# Ranking minibinder variants against a Chloroflexota nucleotidyltransferase domain-containing protein

The target was a nucleotidyltransferase domain-containing protein from Chloroflexota.

Target sequence: MPVRIGFAEYRSQLLRQELERVLEELPGLGALKVILLGDVLTGDVKPSSILELIIVQETEDSYLDRIDFFLSHLRPTVGIDISVYTPDEFANIEGQNLFVSKALKDEGLLYEV

Starting binder sequence: LRNMENPTEPDKLALDVLKLQDIIALIYQRYIRKYLMKNGDKEGLKKADEAMAEIRRIGEKIVDILENA

The predicted pose of the binder on its target:
């Protein structure tokens, strides 16, 4: 009889494997901070869940060029939603977004220089 | 349902649905969202973000059906 584990647990394993890979690469790409958000942070992973990350980077690039830079180098194999902010931009968002504030208090800060 | 242990036919179908959702999410994040933001189309961006959430909800329903098959 086959042993069946629900797709939520399978998805959780898949997303966490990809997260570990991405975290190994991000410092070399210039990330100053990496913040985890969403279902992987809360542990409420569903089969449809994706990775949700905020990356802090000192850069003069436009927001869109920052996204393209990270996606082109990371080449994720799962659905991912990344946001990339400078330190000044992140300070403003941190003060205005309760999801970000809560993530920082709930161990969402995965990397900091 | 694990893809490392002899997946059933419904398991394979569910995994394919999830792979398609991942492909759509990556195209969205890298190309579609970029296009809409570049053109300043804030209403289109909001609608597109909502459409992506709907795609995920539909995929979840299909996977749930297949999980109980």
């Amino acid at each position: 009889m086959p042993v069946r584990i629900g797709f939520a647990e399978y998805r959780s394993q898949l997303l966490r494997q990809e997260l570990e890979r991405v975290l190994e690469e991000l410092p070399g790409l210039g990330a100053l901070k990496v913040i985890l958000l969403g279902d992987v942070l809360t542990g409420d992973v569903k089969p449809s869940s994706i990775l949700e990350l905020i990356i802090v980077q000192e850069t003069e690039d436009s927001y869109l060029d920052r996204i393209d830079f990270f996606l082109s180098h990371l080449r994720p194999t799962v659905g991912i939603d990344i946001s990339v902010y400078t330190p000044d931009e992140f300070a403003n968002i941190e003060g205005q977004n309760l999801f970000v504030s809560k993530a920082l208090k709930d161990e969402g800060l995965l990397y900091e220089v | 349902l694990r893809n490392m242990e002899n997946p059933t036919e419904p398991d394979k179908l569910a995994l394919d649905v999830l792979k398609l959702q991942d492909i759509i999410a990556l195209i969205y994040q890298r190309y579609i969202r970029k296009y809409l933001m570049k053109n300043g189309d804030k209403e289109g961006l909001k609608k597109a973000d909502e459409a992506m959430a709907e795609i995920r909800r539909i995929g979840e329903k299909i996977v749930d059906i297949l999980e109980n098959a």

All structures and changes in binding described here were computational predictions, and none was checked by experiment.

## 1. T8→Q and D22→W

The first candidate combined T8→Q with D22→W and was predicted to bind much more weakly than the starting design. Binder T8 lay in a loop without lasting target contact. D22, on binder helix 1, had formed a salt bridge with target R11, rested against target V78 and hydrogen-bonded to the backbone of target G79.

The candidate could not be placed reliably on the target. Replacing a small, well-connected carboxylate with a bulky neutral ring was the likelier cause, although the mutations were not separated. The starting design remained the best design so far.

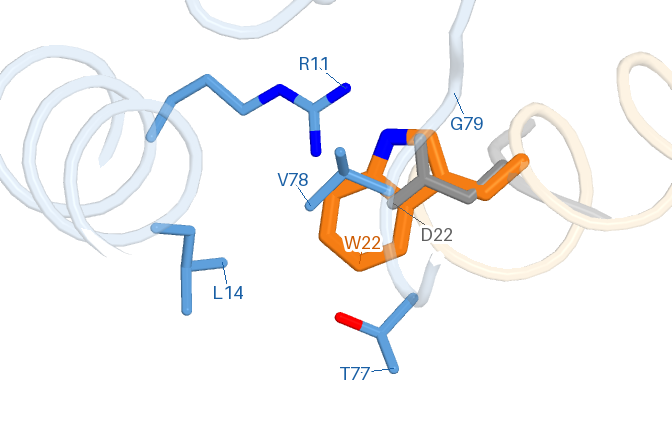
Binder D22→W is shown with the old side chain in gray, the new one in orange, and target R11, L14, T77, V78 and G79 in blue. In every panel, a dashed line is a polar contact in that particular model; the text counts only contacts that most of the models share.

## 2. L15→V

With L15→V, predicted binding was essentially unchanged. On binder helix 1, leucine had reached the aromatic rings of target F7 and Y10, whereas the shorter valine kept only Y10. The F7 contact appeared dispensable, perhaps because other binder residues also covered that ring. The mutation was not kept.

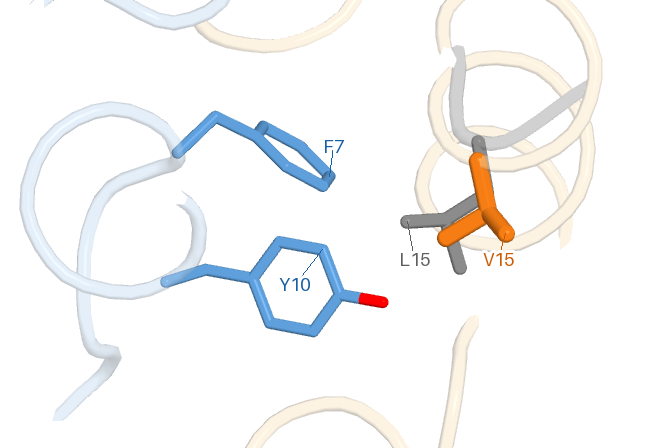
Binder L15→V is shown beside target F7 and Y10.

## 3. R2→D and A25→L

Pairing R2→D with A25→L made little difference to predicted binding. Binder loop residue R2 had lain against target V3 and I5, while aspartate only grazed I5. On helix 1, A25 had brushed target G79, and the larger leucine made only glancing contact with target I50 and G79.

Nearby contacts shifted in both directions: for example, binder Q21 met target S48, while binder M37 lost target Y63. These changes may have offset one another or simply mattered little. Neither mutation was carried forward.

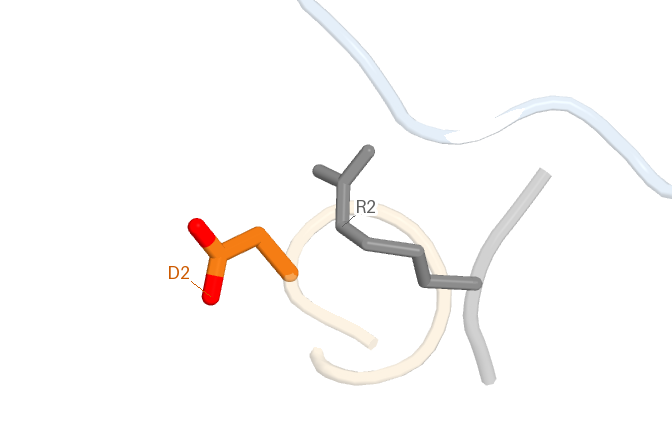
Binder R2→D is shown with the old binder overlaid on the new pose and no target residue near enough to draw.

## 4. D22→E

On its own, D22→E was predicted to diminish binding. Glutamate preserved the charge that had paired with target R11, yet the candidate had no dependable bound model. This suggested that charge alone was insufficient: an extra methylene could have kept the carboxylate from meeting target R11 and the G79 backbone together. The binder retained D22.

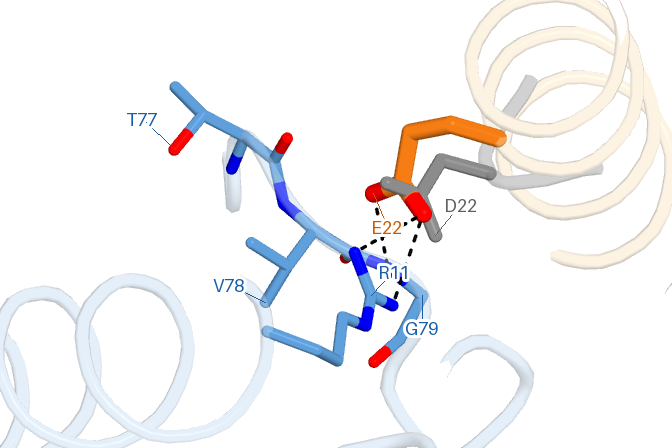
Binder D22→E is shown among target R11, T77, V78 and G79.

## 5. L1→T and L15→R

The candidate carrying L1→T and L15→R was predicted to bind about as tightly as the best design so far. At the binder's N terminus, L1 had skimmed target I5, G6 and Y10, and threonine skimmed only I5. Arginine at binder position 15 kept target Y10 but lost F7, just as valine had, while binder L18 gained contact with Y10.

Position 15 thus seemed tolerant of both size and charge, possibly because arginine's aliphatic stem could still lie against a ring. Both mutations were set aside.

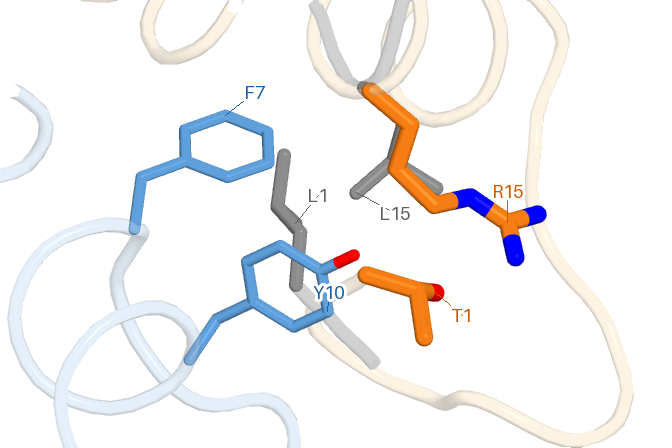
Binder L1→T and L15→R are shown with target F7 and Y10, the old binder superimposed on the new pose.

## 6. Q21→N and E67→Y

Together, Q21→N and E67→Y were predicted to diminish binding. Q21, on binder helix 1, had only lightly touched target S48. E67, near the end of helix 2, had leaned on target F7 and hydrogen-bonded to its backbone.

No trustworthy arrangement emerged for the new complex. E67 had more to lose, making the tyrosine a plausible cause, but the shortened amide at position 21 could not be excluded. The starting design stayed in place.

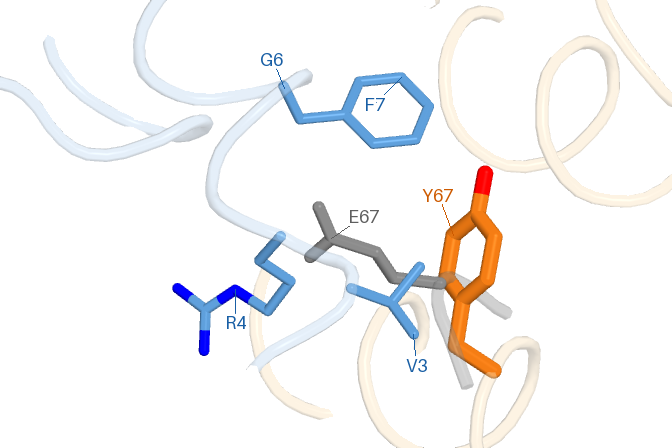
Binder E67→Y is shown near target V3, R4, G6 and F7.

## 7. L1→S and D22→V

A binder with L1→S and D22→V was predicted to bind far more weakly, and its position on the target was uncertain. Binder L1 had made only marginal contacts and had already tolerated threonine. Valine at position 22, however, could supply neither the salt bridge to target R11 nor the side-chain hydrogen bond to target G79. Losing aspartate was therefore the more probable explanation, and neither mutation was kept.

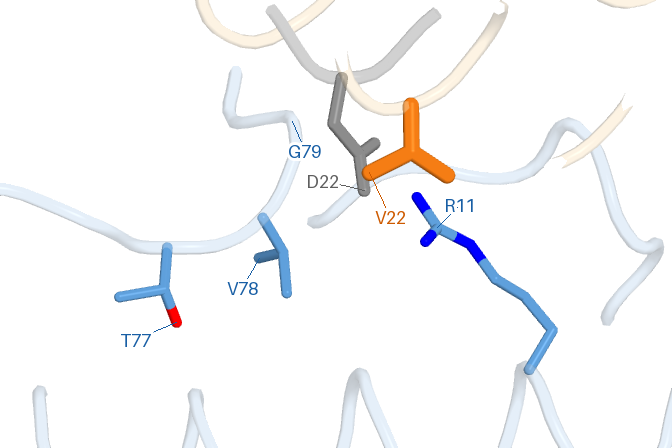
Binder D22→V is shown with target R11, T77, V78 and G79.

## 8. R30→I and E60→D

The combination of R30→I and E60→D was predicted to boost binding greatly. On binder helix 1, R30 had formed a salt bridge with target D68 and contacted target L71 and S72; isoleucine merely grazed L71. On helix 2, aspartate at position 60 gave up glutamate's contact with target P47 but preserved the hydrogen bonds to the backbone and side chain of target S48. Elsewhere, binder L18 gained target Y10, binder Q21 gained target S48, and binder L26 lost target P76.

The shorter acid may have drawn the binder closer to the target's S48 loop, or removing arginine may have let helix 1 settle differently. The contacts did not readily explain so large a gain, and neither mutation could be credited alone. This candidate became the best design so far, and both mutations were carried forward.

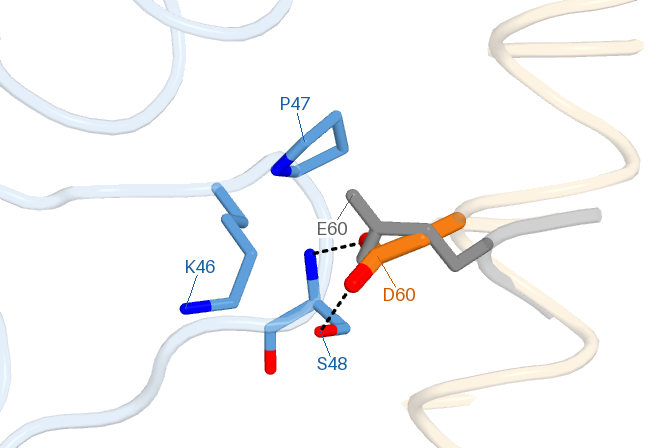
Binder E60→D is shown beside target K46, P47 and S48.

## 9. E67→W

Introducing E67→W was predicted to diminish binding sharply. In the best design so far, binder E67 rested on target F7. Tryptophan spread across target R4, G6, F7 and Y10 and made hydrogen bonds involving backbone atoms with target R4 and I5. Binder L18 also gained target F7 and R11, but binder D11, A14 and L15 all lost F7.

The large ring apparently won its contacts by disturbing how helix 1 sat against F7. A busier side chain did not make a better predicted interface, and E67 was retained.

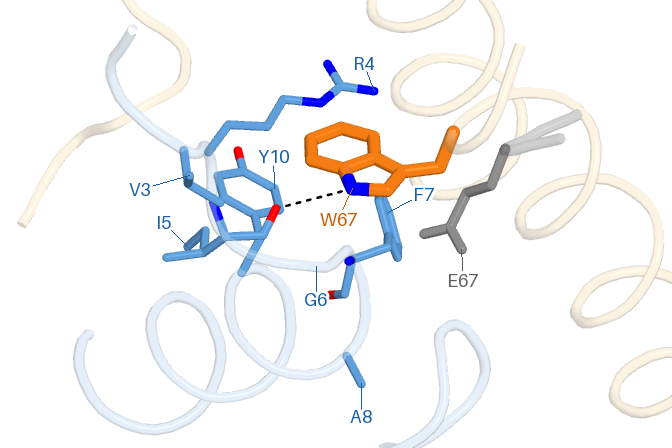
Binder E67→W is shown with target residues including R4, I5, G6, F7 and Y10.

## 10. D22→V and E67→T

With D22→V and E67→T, the binder was predicted to bind much more weakly. Valine removed the carboxylate that had engaged target R11 and G79, and threonine shortened the side chain that had reached target F7. No reliable complex was available to show the new contacts. The result agreed with the earlier losses at binder position 22, though threonine may have contributed. Both mutations were dropped.

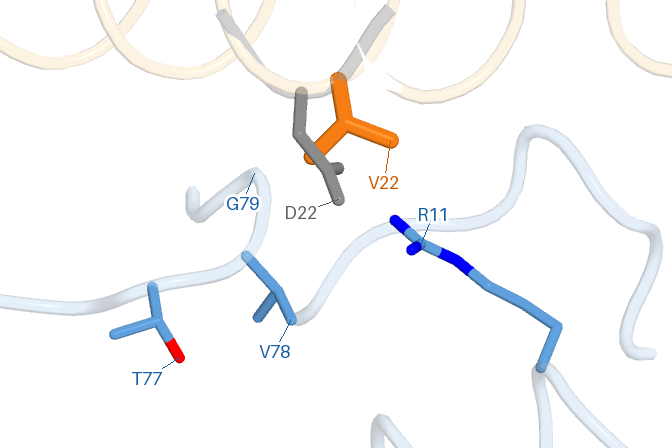
Binder D22→V is shown near target R11, T77, V78 and G79, with the variant overlaid on the earlier design's pose.

## 11. Q29→A and D60→Y

Q29→A together with D60→Y was predicted to diminish binding severely, and the binding geometry was left unresolved. Q29, on binder helix 1, had hydrogen-bonded to the backbone of target strand residue I82, while binder D60 had held target S48. Alanine lacked the amide for the first interaction, and tyrosine was probably too large to reproduce the second. Either loss could have mattered, and the best design so far was unchanged.

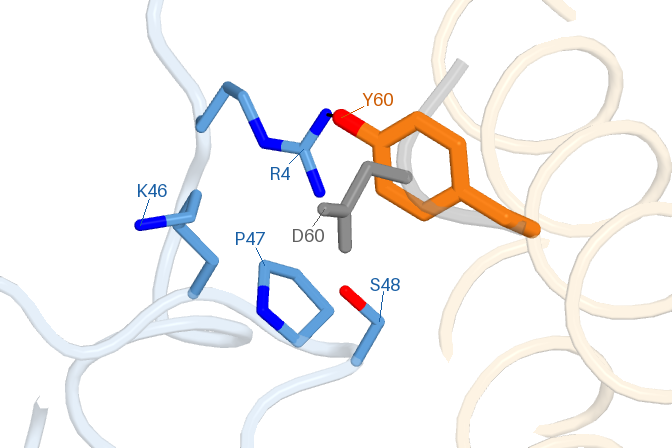
Binder D60→Y is shown with target R4, K46, P47 and S48.

## 12. D60→M

The single mutation D60→M gave a candidate predicted to bind far more weakly. It had no convincing placement on the target. Methionine offered a flexible hydrophobic chain where aspartate had accepted hydrogen bonds from target S48. Because nothing else was mutated, the loss could be assigned to binder position 60, suggesting that this target loop needed a polar partner. D60 was kept.

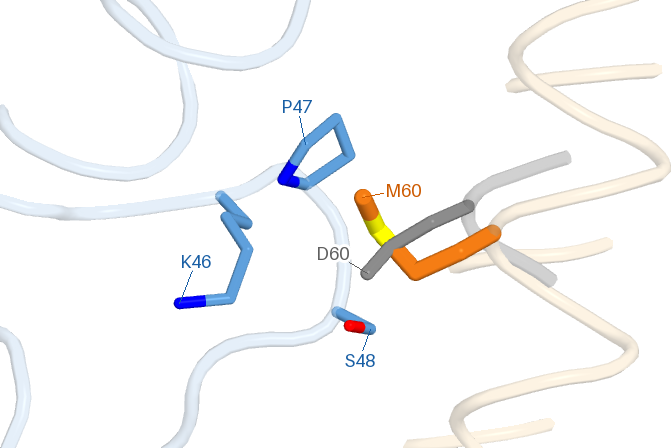
Binder D60→M is shown next to target K46, P47 and S48.

## 13. L18→M

The single mutation L18→M was predicted to boost binding. On binder helix 1, leucine had contacted target Y10 and P47; methionine kept both and also reached target F7. Binder L26 regained target P76, while binder K38 lost target L64.

Methionine's longer, unbranched chain probably fitted more easily between the aromatic rings and the proline. L18→M joined R30→I and E60→D in the best design so far.

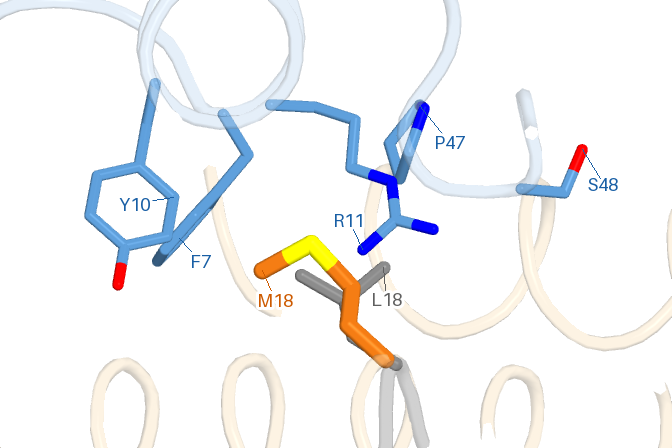
Binder L18→M is shown among target F7, Y10, R11, P47 and S48.

## 14. Q29→K and R56→K

A candidate bearing Q29→K and R56→K was predicted to bind more weakly. By this stage, binder Q29 only brushed target I67, L71, I80, D81 and I82. Lysine in its place formed a salt bridge with D81. On binder helix 2, lysine at position 56 kept arginine's contact with target S48 and added a hydrogen bond to its backbone.

These apparent gains did not explain the result. Placing a charge beside hydrophobic target residues might have been costly, but the two effects were not separated. Neither mutation was adopted.

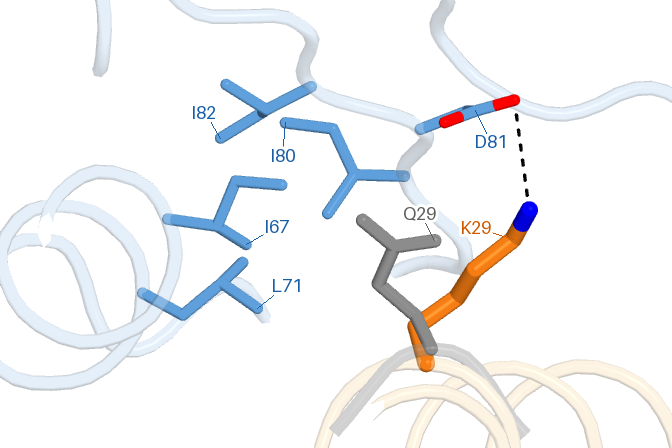
Binder Q29→K is shown with target I67, L71, I80, D81 and I82.

## 15. Q29→I

With Q29→I, the binder was predicted to bind more tightly. Isoleucine replaced glutamine's glancing contacts with firmer packing against target L71 and D81. One helical turn away, binder R33 gained a salt bridge with D81, and binder K38 recovered target L64.

A branched hydrophobic side chain plausibly suited this largely nonpolar patch while leaving the target's acid available to R33. The mutation was added to the best design so far.

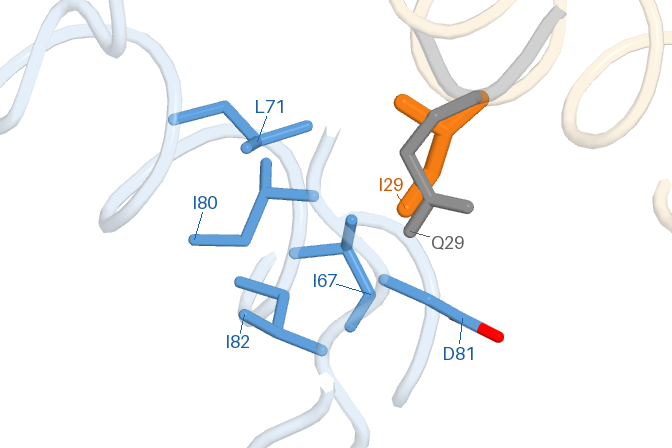
Binder Q29→I is shown facing target I67, L71, I80, D81 and I82.

## 16. R56→Y and V63→L

Combining R56→Y and V63→L was predicted to diminish binding. Both sat on binder helix 2, where tyrosine kept target S48 and added I50, and leucine retained valine's contacts with target F7 and P47. Binder L1 gained target F7 and binder L26 gained target T77, but binder D11 and L15 lost F7, and binder M18 lost P47.

Extra bulk at position 63 may have crowded helix 1 away from these residues, although the tyrosine could also have been responsible. Neither mutation was kept.

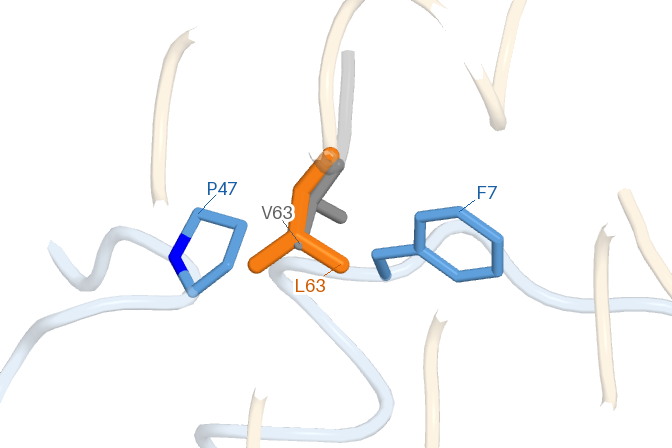
Binder V63→L is shown beside target F7 and P47.

## The best design overall

Candidate 15 ranked highest. It carried L18→M, Q29→I, R30→I and E60→D, and was predicted to bind much more tightly than the starting design, with a confidently modelled interface.

Final binder sequence: LRNMENPTEPDKLALDVMKLQDIIALIYIIYIRKYLMKNGDKEGLKKADEAMAEIRRIGDKIVDILENA

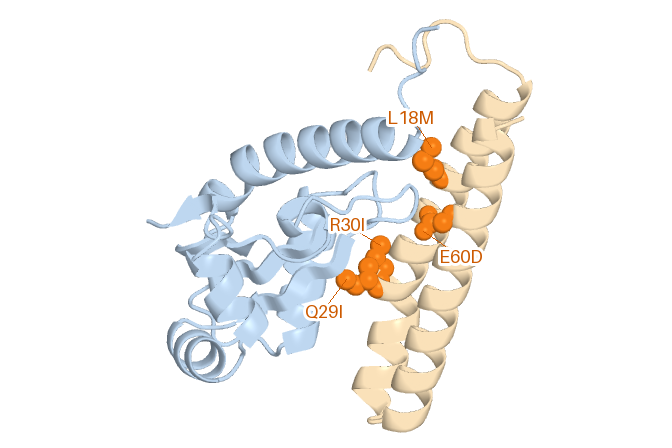
The whole final complex is shown with the target in pale blue, the binder in pale orange, and side chains that differ from the start as orange spheres.

## What the predictions favored against this target

The predictions favored short acidic side chains at binder positions 22 and 60. D22 engaged target R11 and the G79 backbone, and every candidate that replaced it fared worse, even with glutamate. D60 hydrogen-bonded to target S48 and could not be exchanged for methionine without a large predicted loss. Its advantage over glutamate was seen only together with R30→I.

Hydrophobic side chains of suitable shape were favored along binder helix 1. Flexible M18 spanned target F7, Y10 and P47, while branched I29 lay against target L71 and D81, beside the salt bridge from binder R33. Binder L26 and M37 extended the modelled interface to target V78 and Y63, respectively, but were never varied. Binder positions 1, 2, 15 and 25 accepted substitutions with little predicted effect.

The predictions argued against removing either key aspartate and against added bulk on helix 2 near target F7. Tryptophan at binder position 67 was strongly disfavored, and tyrosine at 67 and leucine at 63 each appeared in an unfavorable pair, as did the lysines at 29 and 56. New contacts alone did not ensure tighter predicted binding, particularly when they came at the expense of helix 1's packing around target F7.